# A nanobody against a DUF2846 domain protein

Target, a DUF2846 domain-containing protein from Cytophagales (possibly one domain of it): MKAHVFLPALLLGRWAEVPPPLQDAPAHLVIYRQREFNGSAYAIRINGQKLGVLLPNRYLQLDLPPGRVKVESVRDYFSEKQTVQLEAQPGRTYYFKAVEDIDFLTRTLLLAPVSEAQGQRELQGIKPAPASRSAR

Starting binder, a 117-residue nanobody: QVQLVESGGGLVQPGGSLRLSCAASRSIAGIYPTGWYRQAPGKERESVASHLGFGFTNYADSVKGRFTISRDNAKNTVYLQMNSLKPEDTAVYYCTTFDVNSGRRSWGQGTQVTVSS

Computed backbone of the complex, before any changes:
Amino acid sequence: MKAHVFLPALLLGRWAEVPPPLQDAPAHLVIYRQREFNGSAYAIRINGQKLGVLLPNRYLQLDLPPGRVKVESVRDYFSEKQTVQLEAQPGRTYYFKAVEDIDFLTRTLLLAPVSEAQGQRELQGIKPAPASRSAR
Amino acid sequence: QVQLVESGGGLVQPGGSLRLSCAASRSIAGIYPTGWYRQAPGKERESVASHLGFGFTNYADSVKGRFTISRDNAKNTVYLQMNSLKPEDTAVYYCTTFDVNSGRRSWGQGTQVTVSS
């Protein structure tokens, strides 16, 4: 309602000013790609920042604060990109299966959400991409 | 393969609304993503909206806030609610499905939407 009234009271400045946040467990994002013959490399961007390059038989993993997240895949500067937006919930793990989508004269990497069960099953034997950010 | 039939297109004035429907020939309950593309005369086909499943959707920037995609798995139907229509929304709208597990894409025949005063 009020935007955040910051008016201090006598001894309540620190309590009224900034109550401690409730638990903000990170969201977990996994983007994986199965083995493909002759598949192209795609850059993966999260909220505009490059997370890494996703090749066939590789996955990328990132922990994020809850909230709005924009995930993009792009082959190069001049290529069409695929975009997914989500409202990431605390503590939830999101699995995205990346599949090349060859449509007419374009080639893009589609990012499709899958169930946790499917993601966990299909990740078996898939190796991390060299630029994973999961270890921060 | 899945056969897709669009309906609900037509002529509408700027600011008006239309609801497109895409009936699938069999269950689409496990088939994601599904979505809508459009092609205006002399232009390339472009993605408009996609329903990715699991509560995820995508929209082209030009239609965000005006268009809403939804699915009714019991009716094997995908919808596109189009509000606040503009002349630049004039195009043939195509329903499509892409099965990420098989890599196969299916297209409907298209339905014309014309936004003109």

The site lay mostly on target strands, spanning Thr83 to Leu86, Phe96 to Asp103 and Leu110 to Pro113. It extended to loop residues Phe104, Val114 and Ser115 and to helical Gln118 and Glu122. The nanobody's second and third complementarity-determining loops, CDR2 and CDR3, supplied most of the starting contacts. Numbering is sequential along each chain and follows no antibody scheme.

Every structure here was computed, and every statement about binding comes from a predicted score for the interface, not a measurement. Each round placed substitutions in the parent sequence, the best design up to that point.

## Round 1: T57N/V100I

T57N in CDR2 and V100I in CDR3 together gave a predicted gain and were carried forward. Binder Thr57 had grazed target Gln85, whereas Asn57 made no lasting contact. Binder Val100 had rested on target Val99, and the larger Ile100 rested on Ala112. The extra carbon may have suited this nonpolar patch, but neither substitution was tested alone.

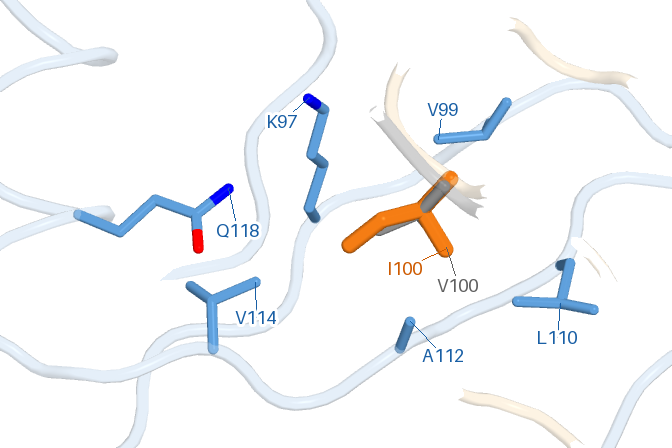
V100I beside target Lys97, Val99 and Ala112, with the old side chain gray, the new one orange and target residues blue. In every panel, a dashed line is a polar contact in that particular model; the description keeps to bonds found in a majority of the models.

## Round 2: S102T

With S102T in CDR3, predicted binding was essentially unchanged, and the parent sequence stood. Neither serine nor threonine held a steady contact with the target, so the added methyl group apparently had little to act on.

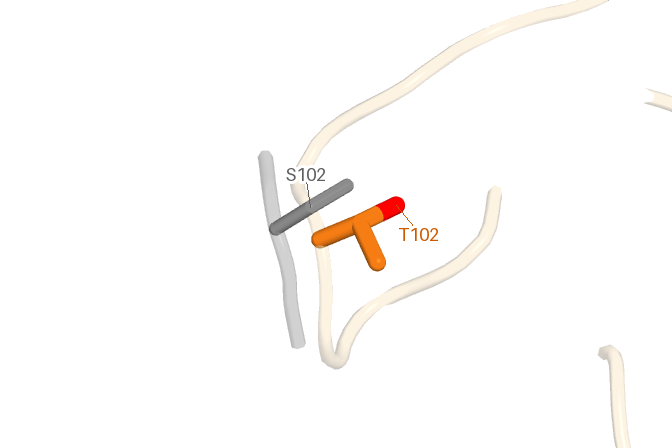
S102T, with no target residue near enough to draw.

## Round 3: F56V/F98Y

F56V in CDR2 with F98Y in CDR3 weakened the modelled interaction, and both were discarded. Binder Phe56 had covered target Leu86, Tyr94, Phe96 and Pro113, of which the short valine reached only Pro113. Binder Tyr98 kept the phenylalanine's contacts with target Val99, Asp101 and Leu110, while binder Ile100 added one with Val99. Lost hydrophobic packing at position 56 was the likelier cause, although a cost from the new hydroxyl could not be excluded.

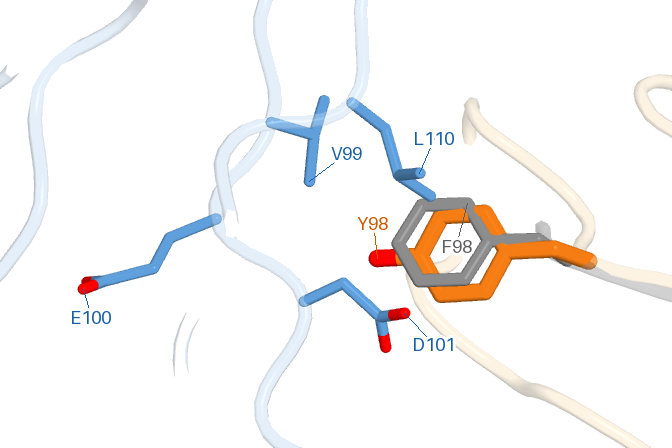
F98Y beside target Val99, Asp101 and Leu110.

## Round 4: A29G

A29G in CDR1 improved predicted binding and entered the parent sequence. Neither residue engaged the target steadily, and binder Pro33 lost its packing against target Leu110. Glycine permits more backbone conformations and may have let the loop settle differently, but the contacts did not explain the gain.

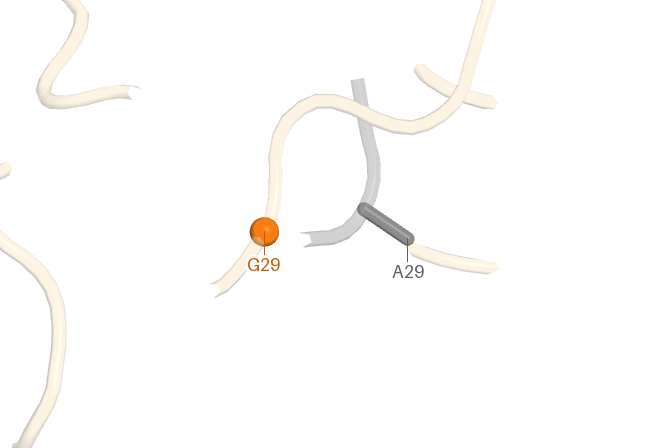
A29G, with no target residue within drawing range.

## Round 5: R105K

R105K in CDR3 produced a large predicted loss, so arginine stayed. Binder Arg105 had formed a salt bridge with target Asp101, and lysine bridged to both Asp101 and Asp103. Arginine's flat guanidinium can offer a carboxylate paired hydrogen bonds, a geometry that lysine cannot copy. That difference may have mattered, since the charge pairings alone gave no reason for the loss.

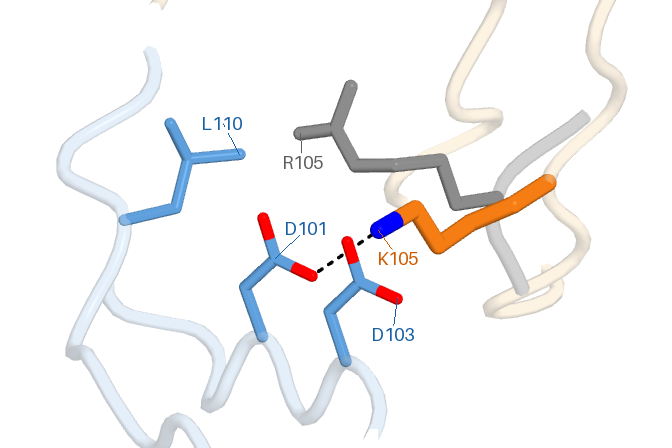
R105K near target Asp101, Asp103 and Leu110.

## Round 6: I31N

After I31N in CDR1, predicted binding was stronger, and the substitution was kept. Binder Ile31 had no stable partner, whereas Asn31 hydrogen-bonded to target Gln118. Amides can both donate and accept hydrogen bonds, making this pairing a plausible source of the gain. Elsewhere, binder Ile100 began to pack against target Lys97, and binder Asn58 lost a hydrogen bond to the backbone of target Gln85.

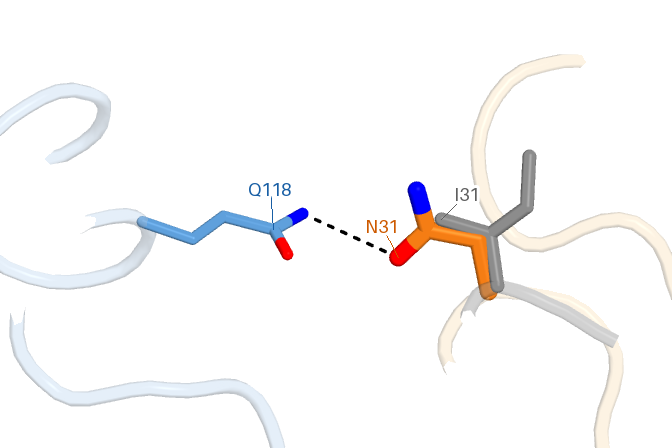
I31N next to target Gln118.

## Round 7: G30D/F56L/N58V

G30D in CDR1, joined by F56L and N58V in CDR2, was superior by the score, and all three passed into the parent sequence. Binder Gly30 had brushed target Pro113, while Asp30 made no steady contact. Binder Leu56 retained target Leu86, Phe96 and Pro113 but gave up Val84 and Tyr94. Binder Val58 exchanged the asparagine's hydrogen bond to the backbone of target Thr83 for slight contact with Thr83 and Val84.

Leucine preserved more of the hydrophobic patch than valine had in round 3. Still, the contacts offered no clear reason for a gain, and no single substitution could be credited.

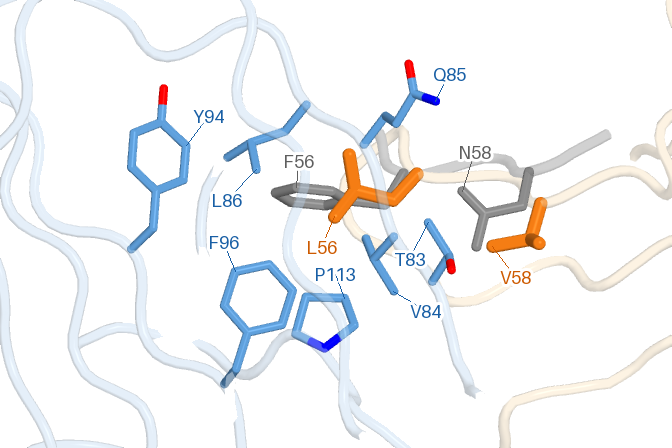
F56L and N58V against target Thr83 to Leu86, Tyr94, Phe96 and Pro113.

## Round 8: D30Y

D30Y in CDR1 left the modelled interaction about as strong as before and was not adopted. Neither residue had a persistent partner on the target. The tolerance of both a small acid and a large aromatic ring suggested that this side chain contributed little to the interface.

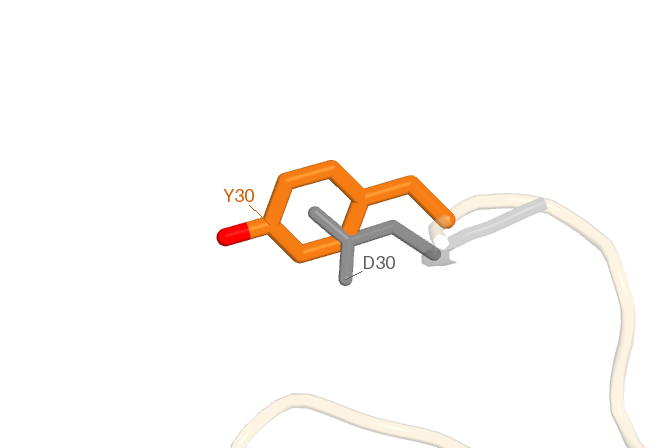
D30Y, with no target residue close enough to appear.

## Round 9: L52N

L52N in CDR2 sharply reduced predicted binding and was rejected. Binder Leu52 had packed against target Val84 and Pro113, which asparagine only skimmed. Other contacts shifted as well. Binder Asn31 lost its bond to target Gln118, binder Phe54 moved from target Val114 and Ser115 to Tyr94, and binder Pro33 met target Leu110 and Ala112. Leucine probably served as a hydrophobic anchor, and a polar amide of similar size could not hold the same pose.

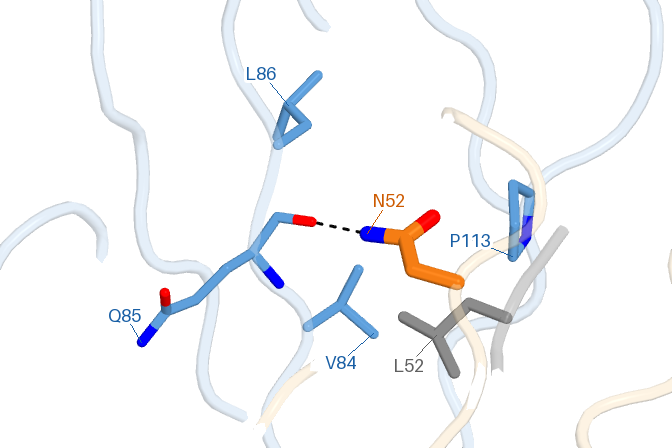
L52N near target Val84 and Pro113, with the old binder laid onto the new pose.

## Round 10: I100E

I100E in CDR3 made the modelled interaction far weaker, and isoleucine was retained. Binder Ile100 had lain against target Lys97 and Ala112, but the variant could not be placed on the target with confidence. Although the lysine might seem an inviting partner for glutamate, much of its side chain is hydrocarbon. Stripping water from a carboxylate in such surroundings may have cost more than a charge pair could repay.

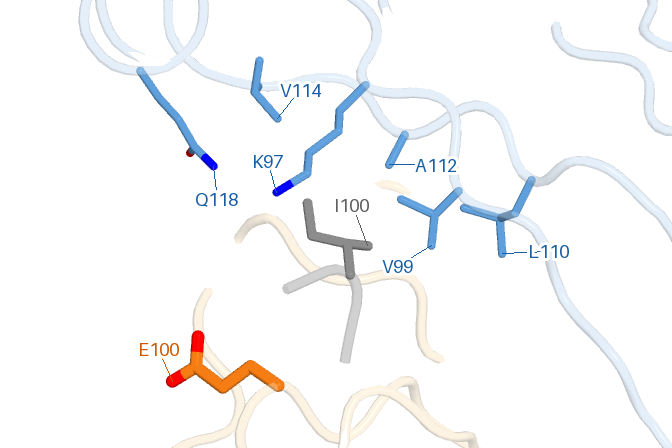
I100E near target Lys97, Val99 and Ala112, with the variant laid onto the earlier design's pose.

## Round 11: L52Y/F98I

L52Y in CDR2 combined with F98I in CDR3 was inferior by the score, and neither was kept. Binder Tyr52 still met target Pro113 but traded Val84 for Leu110 and Ala112. Binder Ile98 held target Asp101 and Leu110 while losing Val99, and binder Leu56 lost target Leu86. Both new side chains offered hydrophobic surface, so shape may have been the problem, though their separate effects remained unknown.

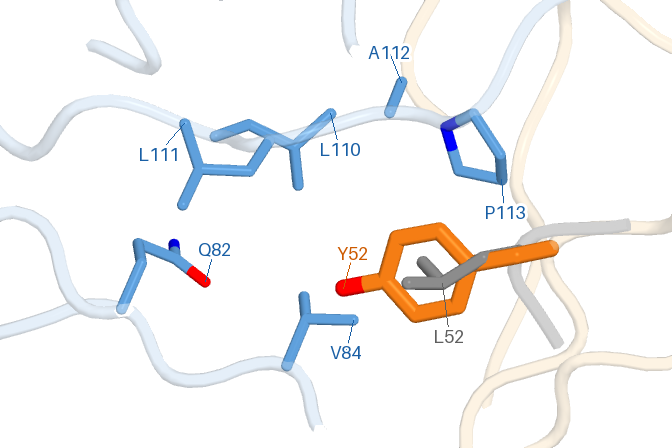
L52Y among target Val84, Leu110, Ala112 and Pro113.

## Round 12: F54M

F54M in CDR2 brought no clear predicted gain or loss, and phenylalanine remained. Methionine reproduced the ring's packing against target Pro113, Val114 and Ser115, while binder Leu56 picked up target Val84. This position seemed to accept a sizeable nonpolar group whether or not it was aromatic.

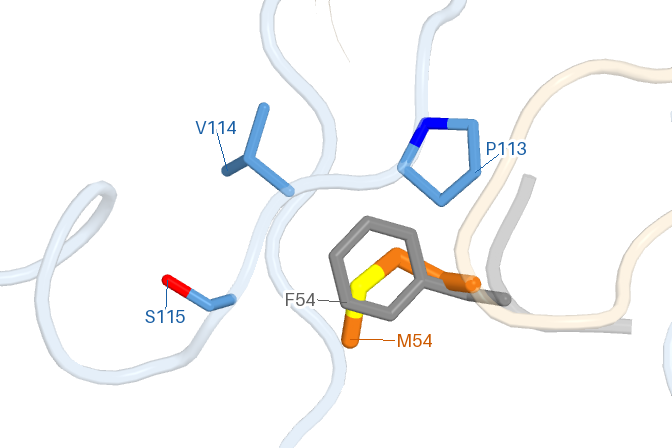
F54M along target Pro113, Val114 and Ser115.

## Round 13: N31A/L56F/G103K

N31A in CDR1, L56F in CDR2 and G103K in CDR3 led to weaker predicted binding, leaving the parent sequence in place. Binder Ala31 could not keep the hydrogen bond to target Gln118, while binder Phe56 regained target Val84 and Tyr94. Binder Gly103 had scarcely reached target Val99 and Glu100, whereas lysine packed against Val99 and Glu36 and formed a salt bridge with the latter. Binder Pro33 also gained target Leu110, and binder Ile100 lost target Lys97.

The added contacts thus brought no net benefit. Losing the Gln118 bond was a plausible cause, in keeping with round 6, but that substitution was not isolated.

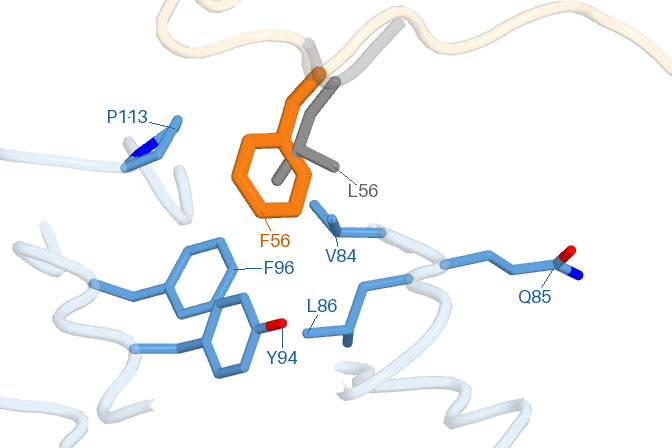
L56F beside target Val84, Leu86, Tyr94, Phe96 and Pro113.

## Round 14: I100D

I100D in CDR3 caused a steep predicted loss and was dropped. In place of the isoleucine's packing against target Lys97 and Ala112, the model offered no reliable bound arrangement. Aspartate and glutamate differ in reach yet fared alike, which pointed to the exchange of hydrocarbon for negative charge as the likely problem.

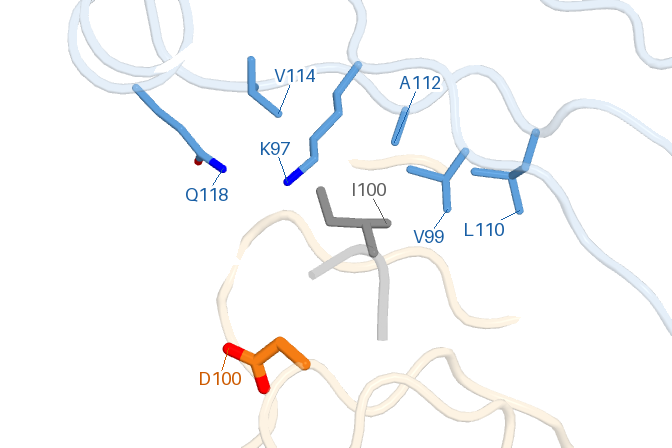
I100D near target Lys97, Val99 and Ala112, with the variant superimposed on the earlier design's pose.

## Round 15: N31P

With N31P in CDR1, predicted binding was reduced, so asparagine stayed. The hydrogen bond to target Gln118 disappeared and no steady contact replaced it. Proline may also have constrained the loop, but the simplest inference covered isoleucine, alanine and proline alike: none had a polar side chain to offer Gln118.

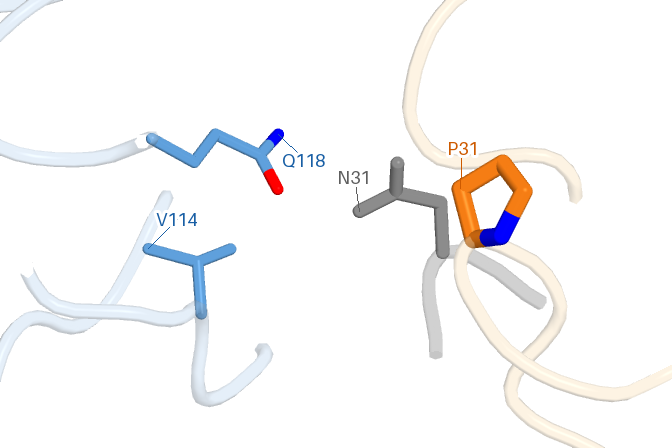
N31P near target Val114 and Gln118.

## Round 16: N101D

N101D in CDR3 left predicted binding roughly level and was not carried forward. Binder Asn101 had hydrogen-bonded to target Lys97. Aspartate turned this into a salt bridge but also brought its charge close to target Glu122, so attraction and repulsion may have cancelled. An acid was tolerated here, just one residue from a position where it was not.

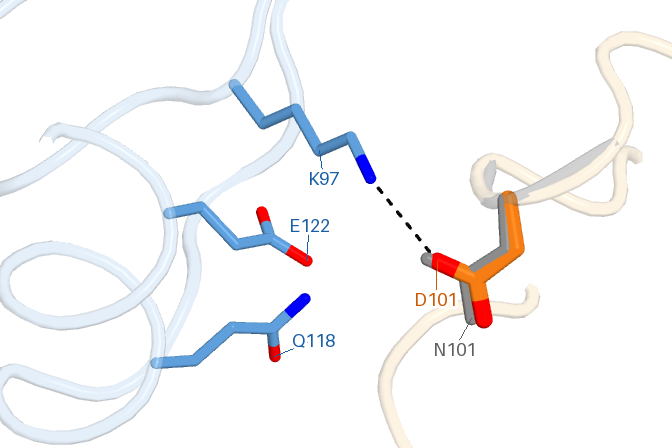
N101D with target Lys97, Gln118 and Glu122.

## The resulting design

The best design was the one from round 7, carrying A29G/G30D/I31N/F56L/T57N/N58V/V100I. Its predicted binding was far stronger than that of the starting nanobody, and its interface was modelled with confidence.

Final sequence: QVQLVESGGGLVQPGGSLRLSCAASRSIGDNYPTGWYRQAPGKERESVASHLGFGLNVYADSVKGRFTISRDNAKNTVYLQMNSLKPEDTAVYYCTTFDINSGRRSWGQGTQVTVSS

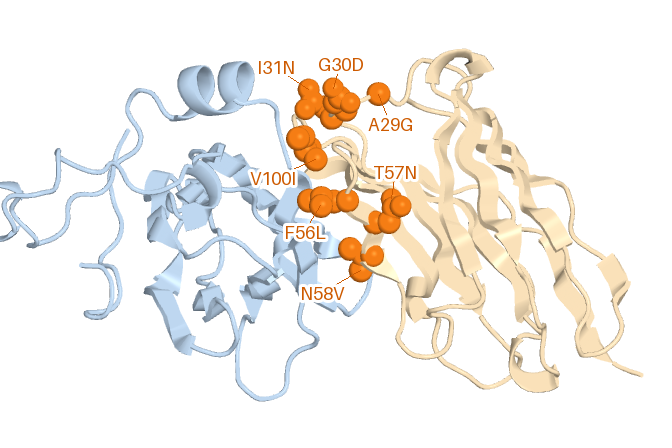
The whole final complex, with the target pale blue, the binder pale orange and side chains that differ from the start as orange spheres.

## What the target wants from a binder

The predictions favored a hydrophobic CDR2 gathered around target Pro113. Binder Leu52 also reached Val84, phenylalanine or methionine at binder position 54 covered Val114 and Ser115, and binder Leu56 met Leu86 and Phe96. In CDR3, they favored Phe98 over target Val99, Asp101 and Leu110, and nonpolar Ile100 against target Lys97 and Ala112.

Specific polar partners completed the modelled interface: binder Asn31 for target Gln118, binder Arg105 for target Asp101, and asparagine or aspartate at binder position 101 for target Lys97. Framework residues Arg45 and Trp107 met target Asp103, with Arg45 also packing on Phe104, but neither was varied. Binder positions 30 and 102 tolerated the replacements tried.

The predictions weighed most heavily against an acid at binder position 100, asparagine at 52 and lysine at 105. They also disfavored losing the amide at 31 and, on evidence from paired substitutions only, valine at 56, tyrosine at 52 and replacement of Phe98. Side chains matched to their surroundings appeared to matter more than additional contacts or salt bridges.